Variants of a Nanobody Against a NUDIX Domain-Containing Protein

Target, a NUDIX domain-containing protein: MENNIEVKSSGIAVVLLQKSETGCKVLLLKRNSEVLRGAWCYIGGSIEQGEKAWQAALREIHEETGLEDVVLYTSNKFDQFYSPAENYIYLAPVFVGYVDEKHEVILNEEHSNFKWFSFEEAIETASLPGNDDVLRFIEKHFVQKDPSEYLLIGSKIHQFTNLERT
Starting binder, a nanobody: EVQLVESGGGLVQPGGSLRLSCTTSTSLSIFKAVGWYRQAPGKQRELVASINTADIPYYADSMKGRFTISRDNARNTVFLEMNNLTTEDTAVYYCNARLRTGLYGSEHYWGQGTQVTVSS

In silico complex, binder last:
């Protein structure tokens, strides 16, 4: 038996982007819950029974913002932390969603405010250490470049691996 | 401490309608979402519908158009209107309340379940 740190991966994060002619904005929500009240964060939540991670992402987008018909990508980036109290590593896959400018955000009671930030502002404002690394990665791969179609949720295009060549 | 009590289940013919109710012992506003799951014999429990504190409903894809979820905050009650029922809707229906824990966690509270049977 090795002395290993347990890895837990029961939640997801979502970064929503709004593109316009003048640039790209990212959504942060201000927490109104017991944990980290007042912190600015991107969407996050639990994977519920019977859900794939991307289904949970779409549900959390809808529950926390009211937004529907979001074009969703996996990012291959993870939001992560170490819990010293419980001695585990947490990994949450980060999804990226593109949202039409005309759709209005409707908050539930979990959040007291929202804002569409520039990436520079979002990186300075995001309250949790590590969120800035996630935001920089997303800016590079989903704003400064066109996102890879292989990452699109629902695409029939799949990455090849050696295990799939049988 | 948190208690959920379902009612409104029963026997109904195919094509029929049924309204489920769930009353909670606490204010509905403390939960991220309240709603309904179901479990047919030999199958996994699955989400049917949920509704958040802003009255925004969420439906599993297979339920869209036939089922309507709503809530009455004054009565601490959540409703599920089920229309055009088929034998495939036969299941135990569970009221569920979901509380966010921390950044990524959730805690679930469940009712005892109410049987819905669709048969001719």

The target belongs to a family of enzymes that typically hydrolyze nucleoside diphosphate compounds. Every verdict on binding here rests on a computed estimate, and the structures are modelled too; nothing was measured.

The modelled site has two characters. One is a charged helix carrying R59, E60, H62, E63 and E64, with E109 and E110 on a nearby loop. The other is a strand surface with G11, I12, A13, G44, D79, F81, Y90 and A92. In the starting binder, K32 in CDR1 pairs with target acids, CDR2 lies along the helix and the 107-109 loop, and CDR3 reaches the strands through Y104.

Each design below changes the parent sequence, meaning the sequence with the best prediction so far. At first that is the starting binder.

1. R100 in CDR3 forms salt bridges with the target's E64 and E110 and hydrogen-bonds to the backbone of G44, though it also lies near the positively charged R31. What does R100H do?
Prediction: R100H is predicted to be highly damaging, so the parent sequence stays. The model gives no reliable placement for H100. A likely reason is that histidine, shorter and mostly neutral, is a weak partner for two acids.

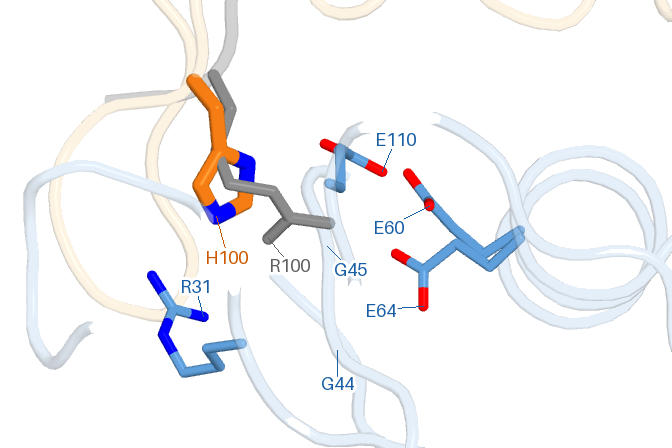
R100H, with the old side chain gray, the new one orange, and target residues R31, G44, G45, E60, E64 and E110 blue. Here and below, any dashes link polar atoms that lie close in one sampled model; only those that persist from model to model count as bonds in the text.

2. G102 in CDR3 has only slight contact with the target's R31 and V35. What happens when G102H adds a ring here?
Prediction: This design is predicted to bind worse than the parent sequence, which is kept. The position of H102 is uncertain. Perhaps the loop has little room for a side chain where glycine had none.

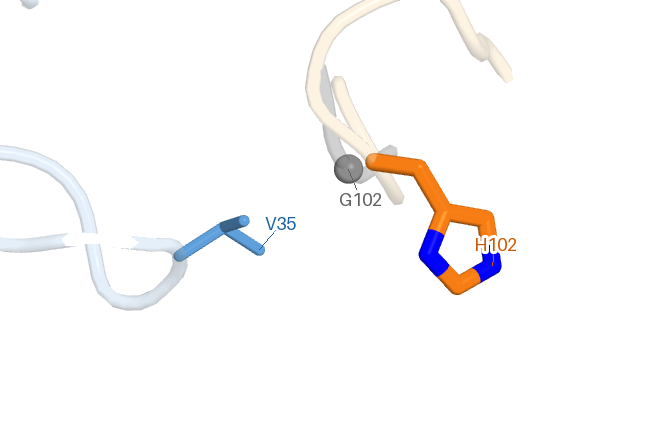
G102H beside target residue V35.

3. Two neighbors in CDR2 change together: P57K and Y58H. P57 makes a backbone hydrogen bond to the target's H62, and Y58 lies against R59 and H62. How does the pair fare?
Prediction: The pair is predicted to improve binding, and it becomes the parent sequence. K57 has little contact with H62, while H58 still covers R59 and H62 and now hydrogen-bonds to H62. Elsewhere, the backbones of R45 and G102 gain hydrogen bonds to Q49 and R31, and I56 loses its contact with I106. The new polar contact at 58 may help, but the two mutations can't be separated.

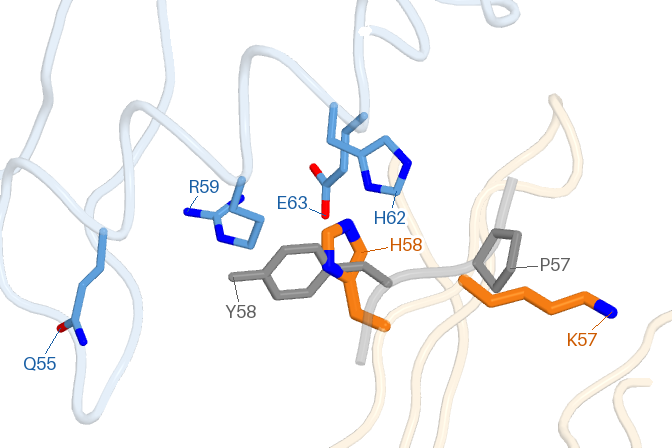
P57K and Y58H near target residues Q55, R59, H62 and E63.

4. T53 in CDR2 rests on the target's E109 and hydrogen-bonds to its backbone. Does T53R, which brings a long positive side chain to this acidic loop, help or hurt?
Prediction: T53R is predicted to impair binding severely; the parent sequence is unchanged. No dependable contacts can be read for R53. Arginine's size is a plausible problem where a small side chain sat close, and its charge doesn't make up for it.

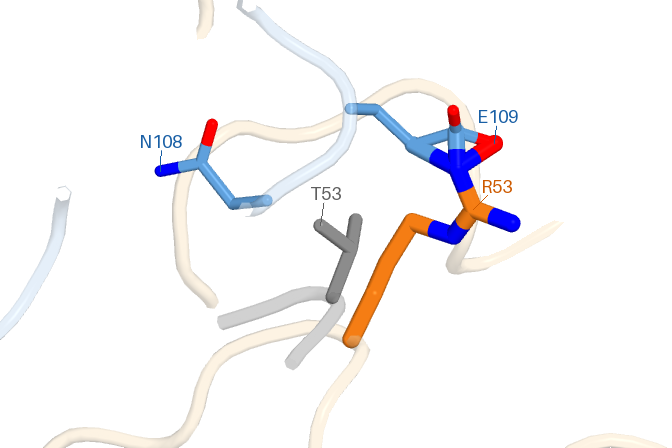
T53R near target residues N108 and E109.

5. Y104 in CDR3 covers the target's I12, A13, G44, F81, Y90 and A92, and hydrogen-bonds to D79; its backbone also bonds to S46. What if Y104F removes only the hydroxyl?
Prediction: By the model, this design is far less likely to bind than the parent sequence, which remains. F104 keeps the backbone bond to S46 but packs only against G44 and Y90. Phenylalanine can't make the side-chain hydrogen bond to D79, which probably contributes to the loss.

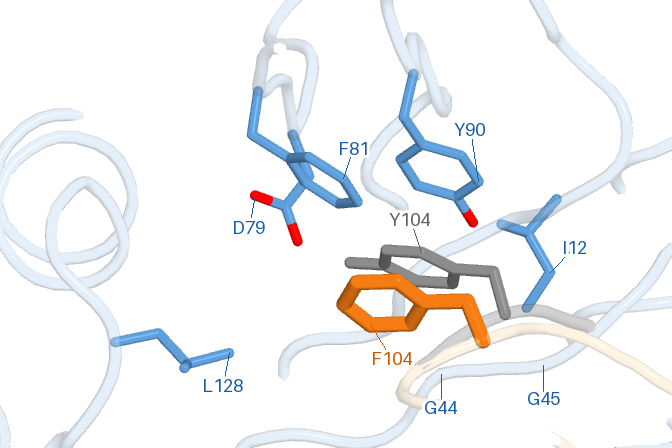
Y104F near target residues I12, G44, G45, D79, F81, Y90 and L128.

6. At the same place, with the same starting contacts, Y104W puts in a larger aromatic. Can it stand in for tyrosine?
Prediction: Y104W is predicted to be damaging, and the parent sequence carries on. W104 touches G44, F81 and Y90 and keeps the backbone bond to S46, while the backbone of L103 gains a hydrogen bond to R31. The contact with D79 is gone, as it was with phenylalanine, which suggests that an aromatic ring alone is not enough.

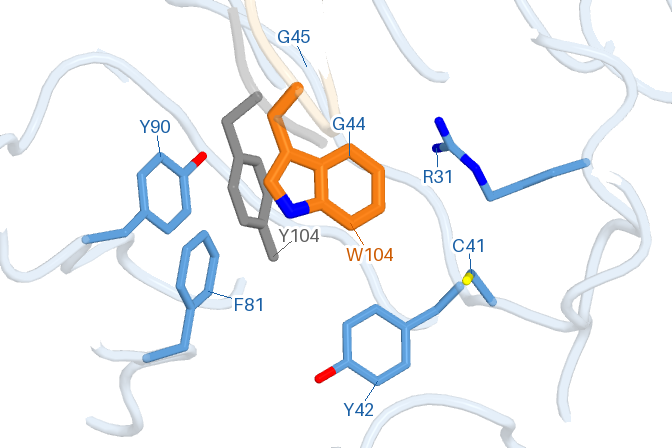
Y104W near target residues R31, C41, Y42, G44, G45, F81 and Y90.

7. R100 still bridges the target's E64 and E110 and bonds to the backbone of G44. What is the effect of R100L, which swaps charge for a greasy side chain?
Prediction: Binding is predicted to be far worse, so the parent sequence holds. L100 has no trustworthy placement. Leucine can neither pair with the acids nor hydrogen-bond through its side chain, a likely cause that also fits the result for R100H.

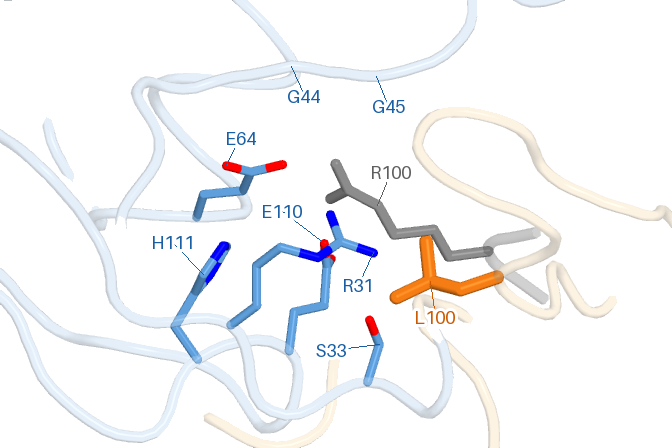
R100L near target residues R31, S33, G44, G45, E64, E110 and H111.

8. H58, in CDR2 of the parent sequence, lies on the target's R59 and H62 and hydrogen-bonds to H62. What does H58E do, given that it places a negative charge near both R59 and E63?
Prediction: H58E is predicted to be advantageous and joins the parent sequence. E58 keeps the H62 hydrogen bond and the contact with R59, and adds contact with E63 despite the matching charges. Attraction to the positive R59 may outweigh that repulsion, although no salt bridge is modelled.

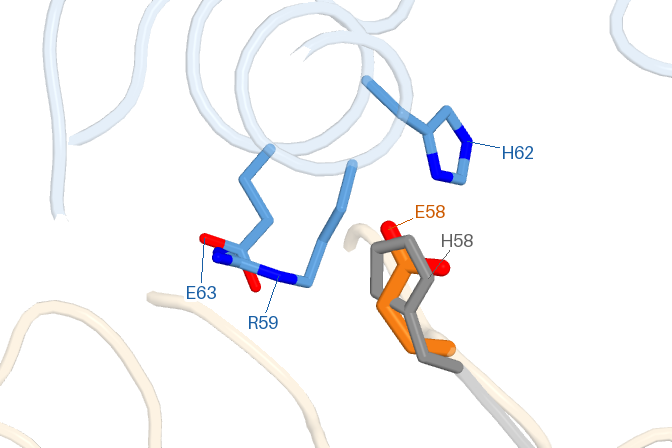
H58E near target residues R59, H62 and E63.

9. E107 in CDR3 has no lasting contact with the target. Is E107V therefore neutral?
Prediction: It is not; the design is predicted to bind worse, and the parent sequence stands. V107 makes no lasting contact either, so the contacts leave this result unexplained.

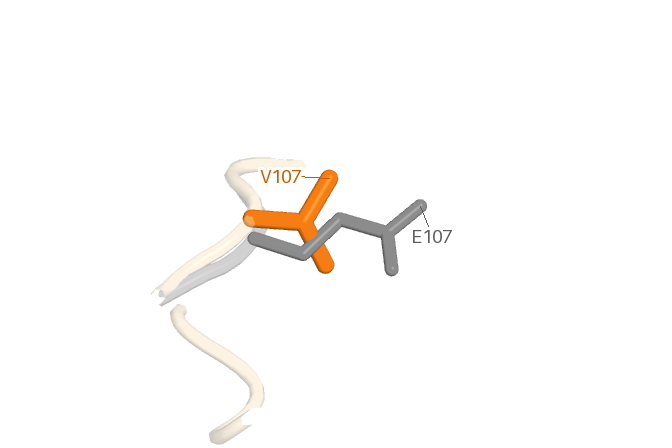
E107V, with no target residue close enough to be drawn.

10. S106 in CDR3 hydrogen-bonds to the target's S46 and E48. What follows from S106L?
Prediction: S106L is predicted to be severely damaging, and the parent sequence is retained. The model doesn't settle on a position for L106. Leucine's side chain can't form hydrogen bonds and is bulkier than serine's; either could explain the loss.

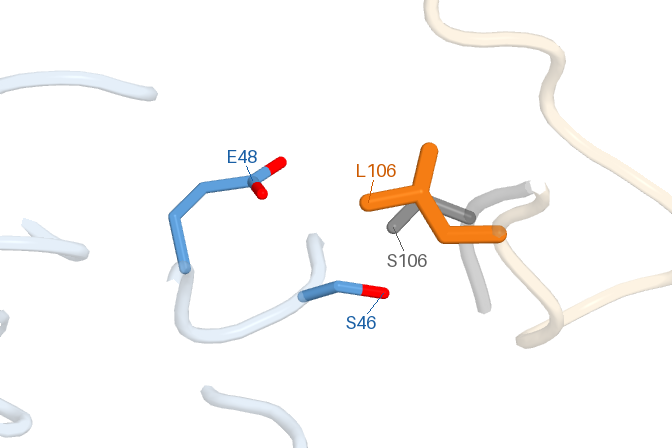
S106L near target residues S46 and E48.

11. In the current parent sequence, Y104 packs against the target's G11, I12, G44, D79, F81 and Y90, hydrogen-bonds to D79, and pairs backbone to backbone with S46. What does Y104G, which removes the side chain, do?
Prediction: The model makes this design much less likely to bind than the parent sequence, which is kept. Contacts for G104 can't be assigned with confidence. Glycine offers neither a ring nor a hydroxyl, so losing both is the probable reason.

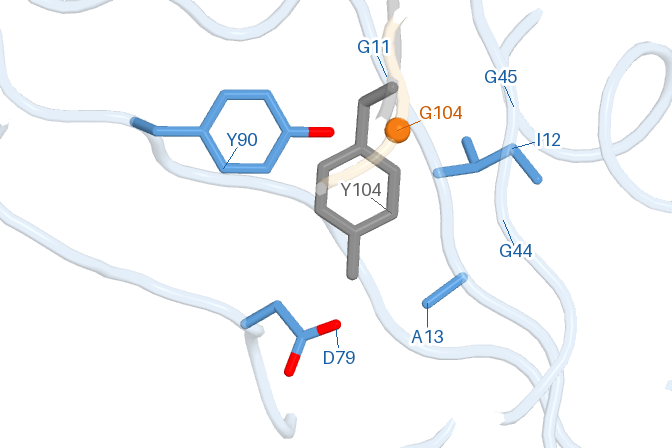
Y104G near target residues G11, I12, A13, G44, G45, D79 and Y90.

12. Y104F can also be tried in this parent sequence, which now carries E58. Y104 has the contacts just described. Does the new background change the effect?
Prediction: It does not; Y104F is predicted to impair binding greatly, and the parent sequence stays. F104 packs on G44, F81 and Y90 and keeps a backbone bond to S46. L103 gains contact with F81, but S106 loses its bond to S46. The missing hydrogen bond to D79 again seems a likely factor.

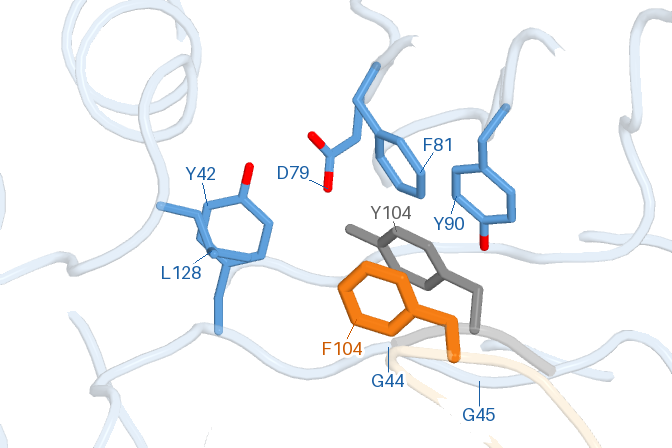
Y104F near target residues Y42, G44, G45, D79, F81, Y90 and L128.

13. E58N and S106N are made together. E58 lies on the target's R59, H62 and E63 and hydrogen-bonds to H62; S106 hydrogen-bonds to S46 and E48. Can asparagine serve at both places?
Prediction: The double mutation is predicted to bind far worse, leaving the parent sequence as it was. N58 hydrogen-bonds to H62 and E63 but no longer packs on R59. N106 bonds to E48, and its backbone to S46, while R98 loses its packing on E48. Losing the negative charge near R59 may matter, but the shares of the two mutations are unknown.

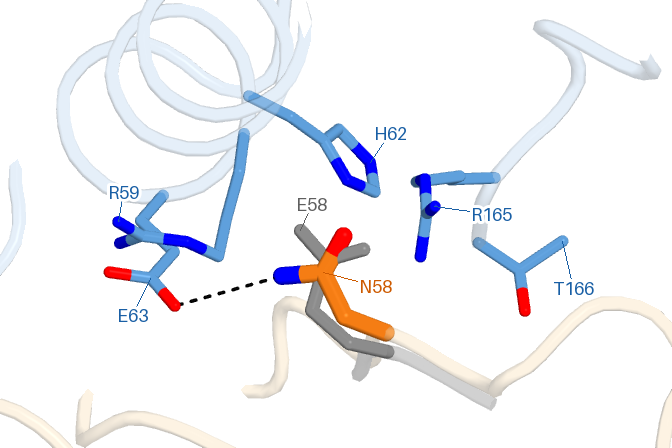
E58N near target residues R59, H62, E63, R165 and T166.

14. G105 in CDR3 only grazes the target's S46. What does G105N do by adding a polar side chain?
Prediction: G105N is predicted to be damaging, so the parent sequence goes on. N105 makes slight contact with S10, Y88 and Y90. Meanwhile S106 loses its hydrogen bonds to S46 and E48, and the backbone of G102 loses its bond to R31. The added side chain may be disturbing its neighbors in the loop.

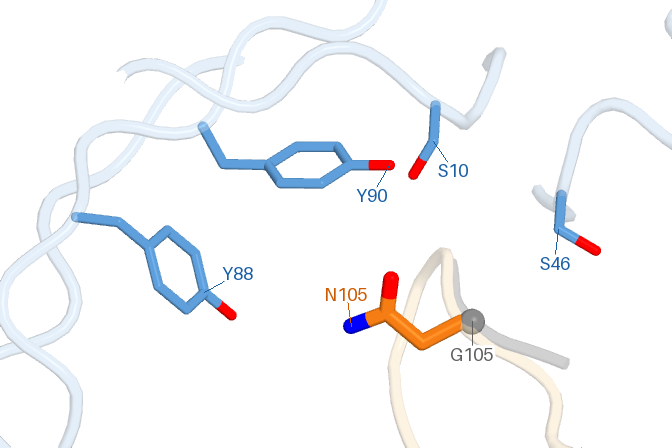
G105N near target residues S10, S46, Y88 and Y90.

15. G102Q and S106V are combined. The backbone of G102 hydrogen-bonds to the target's R31, and S106 bonds to S46 and E48. How does this design compare?
Prediction: It is predicted to impair binding strongly, and the parent sequence remains. Neither new residue is placed reliably. Valine can't replace serine's side-chain hydrogen bonds, a probable contribution, though the effect of G102Q can't be told apart.

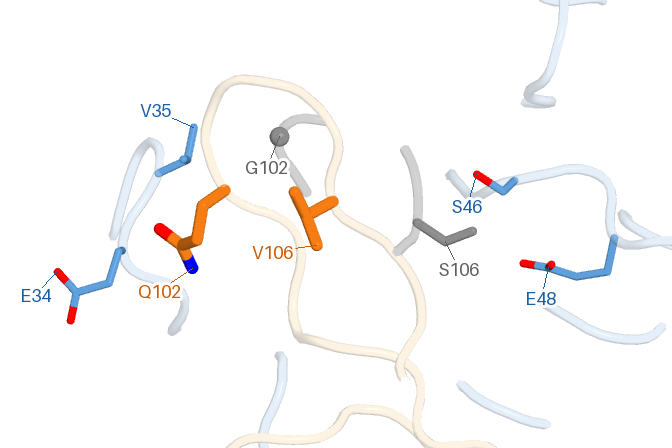
G102Q and S106V laid onto the earlier design's pose, near target residues E34, V35, S46 and E48.

16. R98Y and G105Q come together. R98 in CDR3 forms salt bridges with the target's E48 and E63, with R59 also near; G105 only brushes S46. What is the outcome?
Prediction: By the model, the pair is far less likely to bind than the parent sequence, which is unchanged. Both new side chains lack a dependable position. Tyrosine can't supply arginine's positive charge to the two acids, which may be part of the cause; the share of G105Q is unknown.

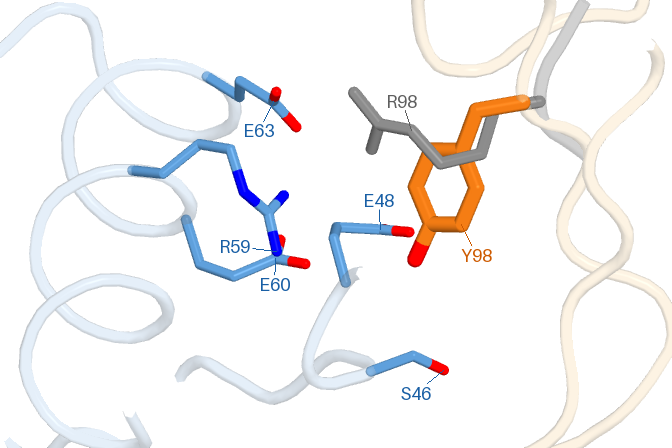
R98Y near target residues S46, E48, R59, E60 and E63.

17. H108, late in the binder's CDR3, hydrogen-bonds to the target's E48. What does H108N do?
Prediction: H108N is predicted to bind better and enters the parent sequence. The binder's N108 keeps the bond to E48. R45 now packs on Q49 and L103 on R31, while the backbone bonds from R45 to Q49 and from G102 to R31 are lost. With gains and losses so mixed, the contacts don't clearly explain the improvement.

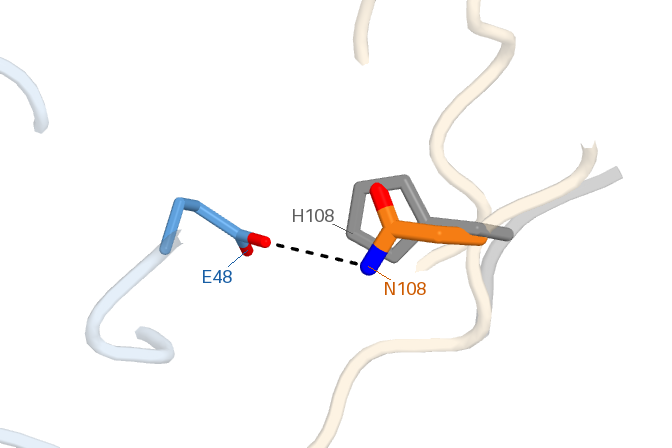
H108N near target residue E48.

18. L103 in CDR3 packs against the target's R31, L36 and L128. Can the small, polar side chain of L103S take its place?
Prediction: L103S is predicted to be severely damaging, and the parent sequence is kept. S103 has no clear placement. Serine is too small and polar to replace leucine's greasy contact with L36 and L128, the likely reason.

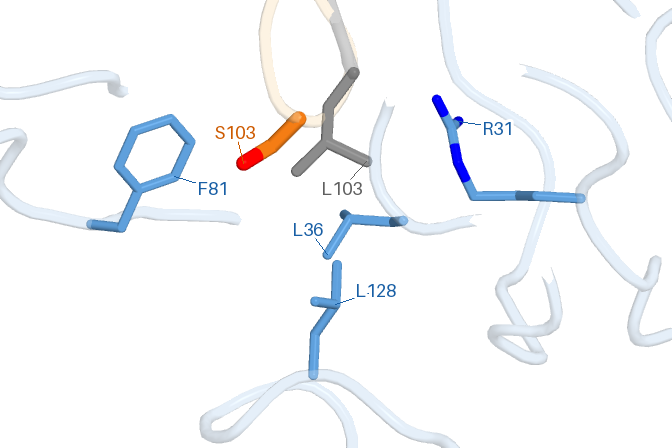
L103S near target residues R31, L36, F81 and L128.

The best design overall therefore carries P57K, Y58E and H108N, and is predicted to bind far better than the starting binder.

Final binder: EVQLVESGGGLVQPGGSLRLSCTTSTSLSIFKAVGWYRQAPGKQRELVASINTADIKEYADSMKGRFTISRDNARNTVFLEMNNLTTEDTAVYYCNARLRTGLYGSENYWGQGTQVTVSS

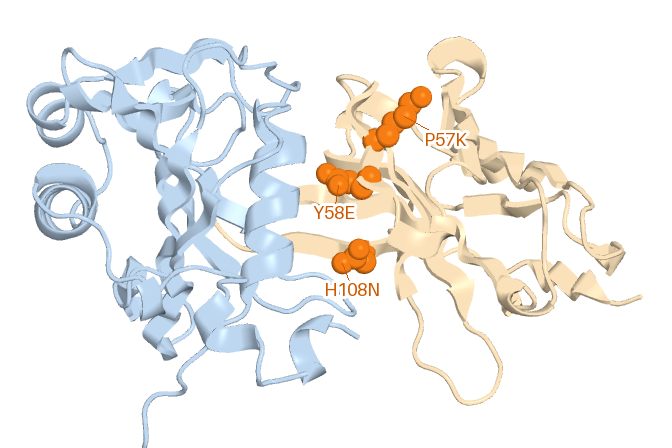
The whole final complex, with the target pale blue, the binder pale orange, and the side chains that differ from the start shown as orange spheres.

What does this target want from a binder? The predictions favor a CDR3 that keeps tyrosine at 104: phenylalanine, tryptophan and glycine all do worse, and all lack its modelled hydrogen bond to D79. They favor arginine at 100, facing E64 and E110, and a greasy leucine at 103, against L36 and L128. Position 106 suits a small side chain that can hydrogen-bond; leucine fails there alone, while asparagine and valine were tried only in pairs. R98 looks useful for its charge, but its one replacement came with a second mutation.

In CDR2, threonine is favored over arginine at 53, and glutamate over histidine at 58, beside R59 and H62. The value of K57 on its own is unresolved. At 108, asparagine is favored over histidine.

The predictions advise against side chains at G102 and G105, where histidine and asparagine, respectively, do worse alone. They also caution against assuming that a residue without contacts, such as E107, is free to change. K32, N52, A54 and I56 touch the target in the model but were never varied, so their importance remains open.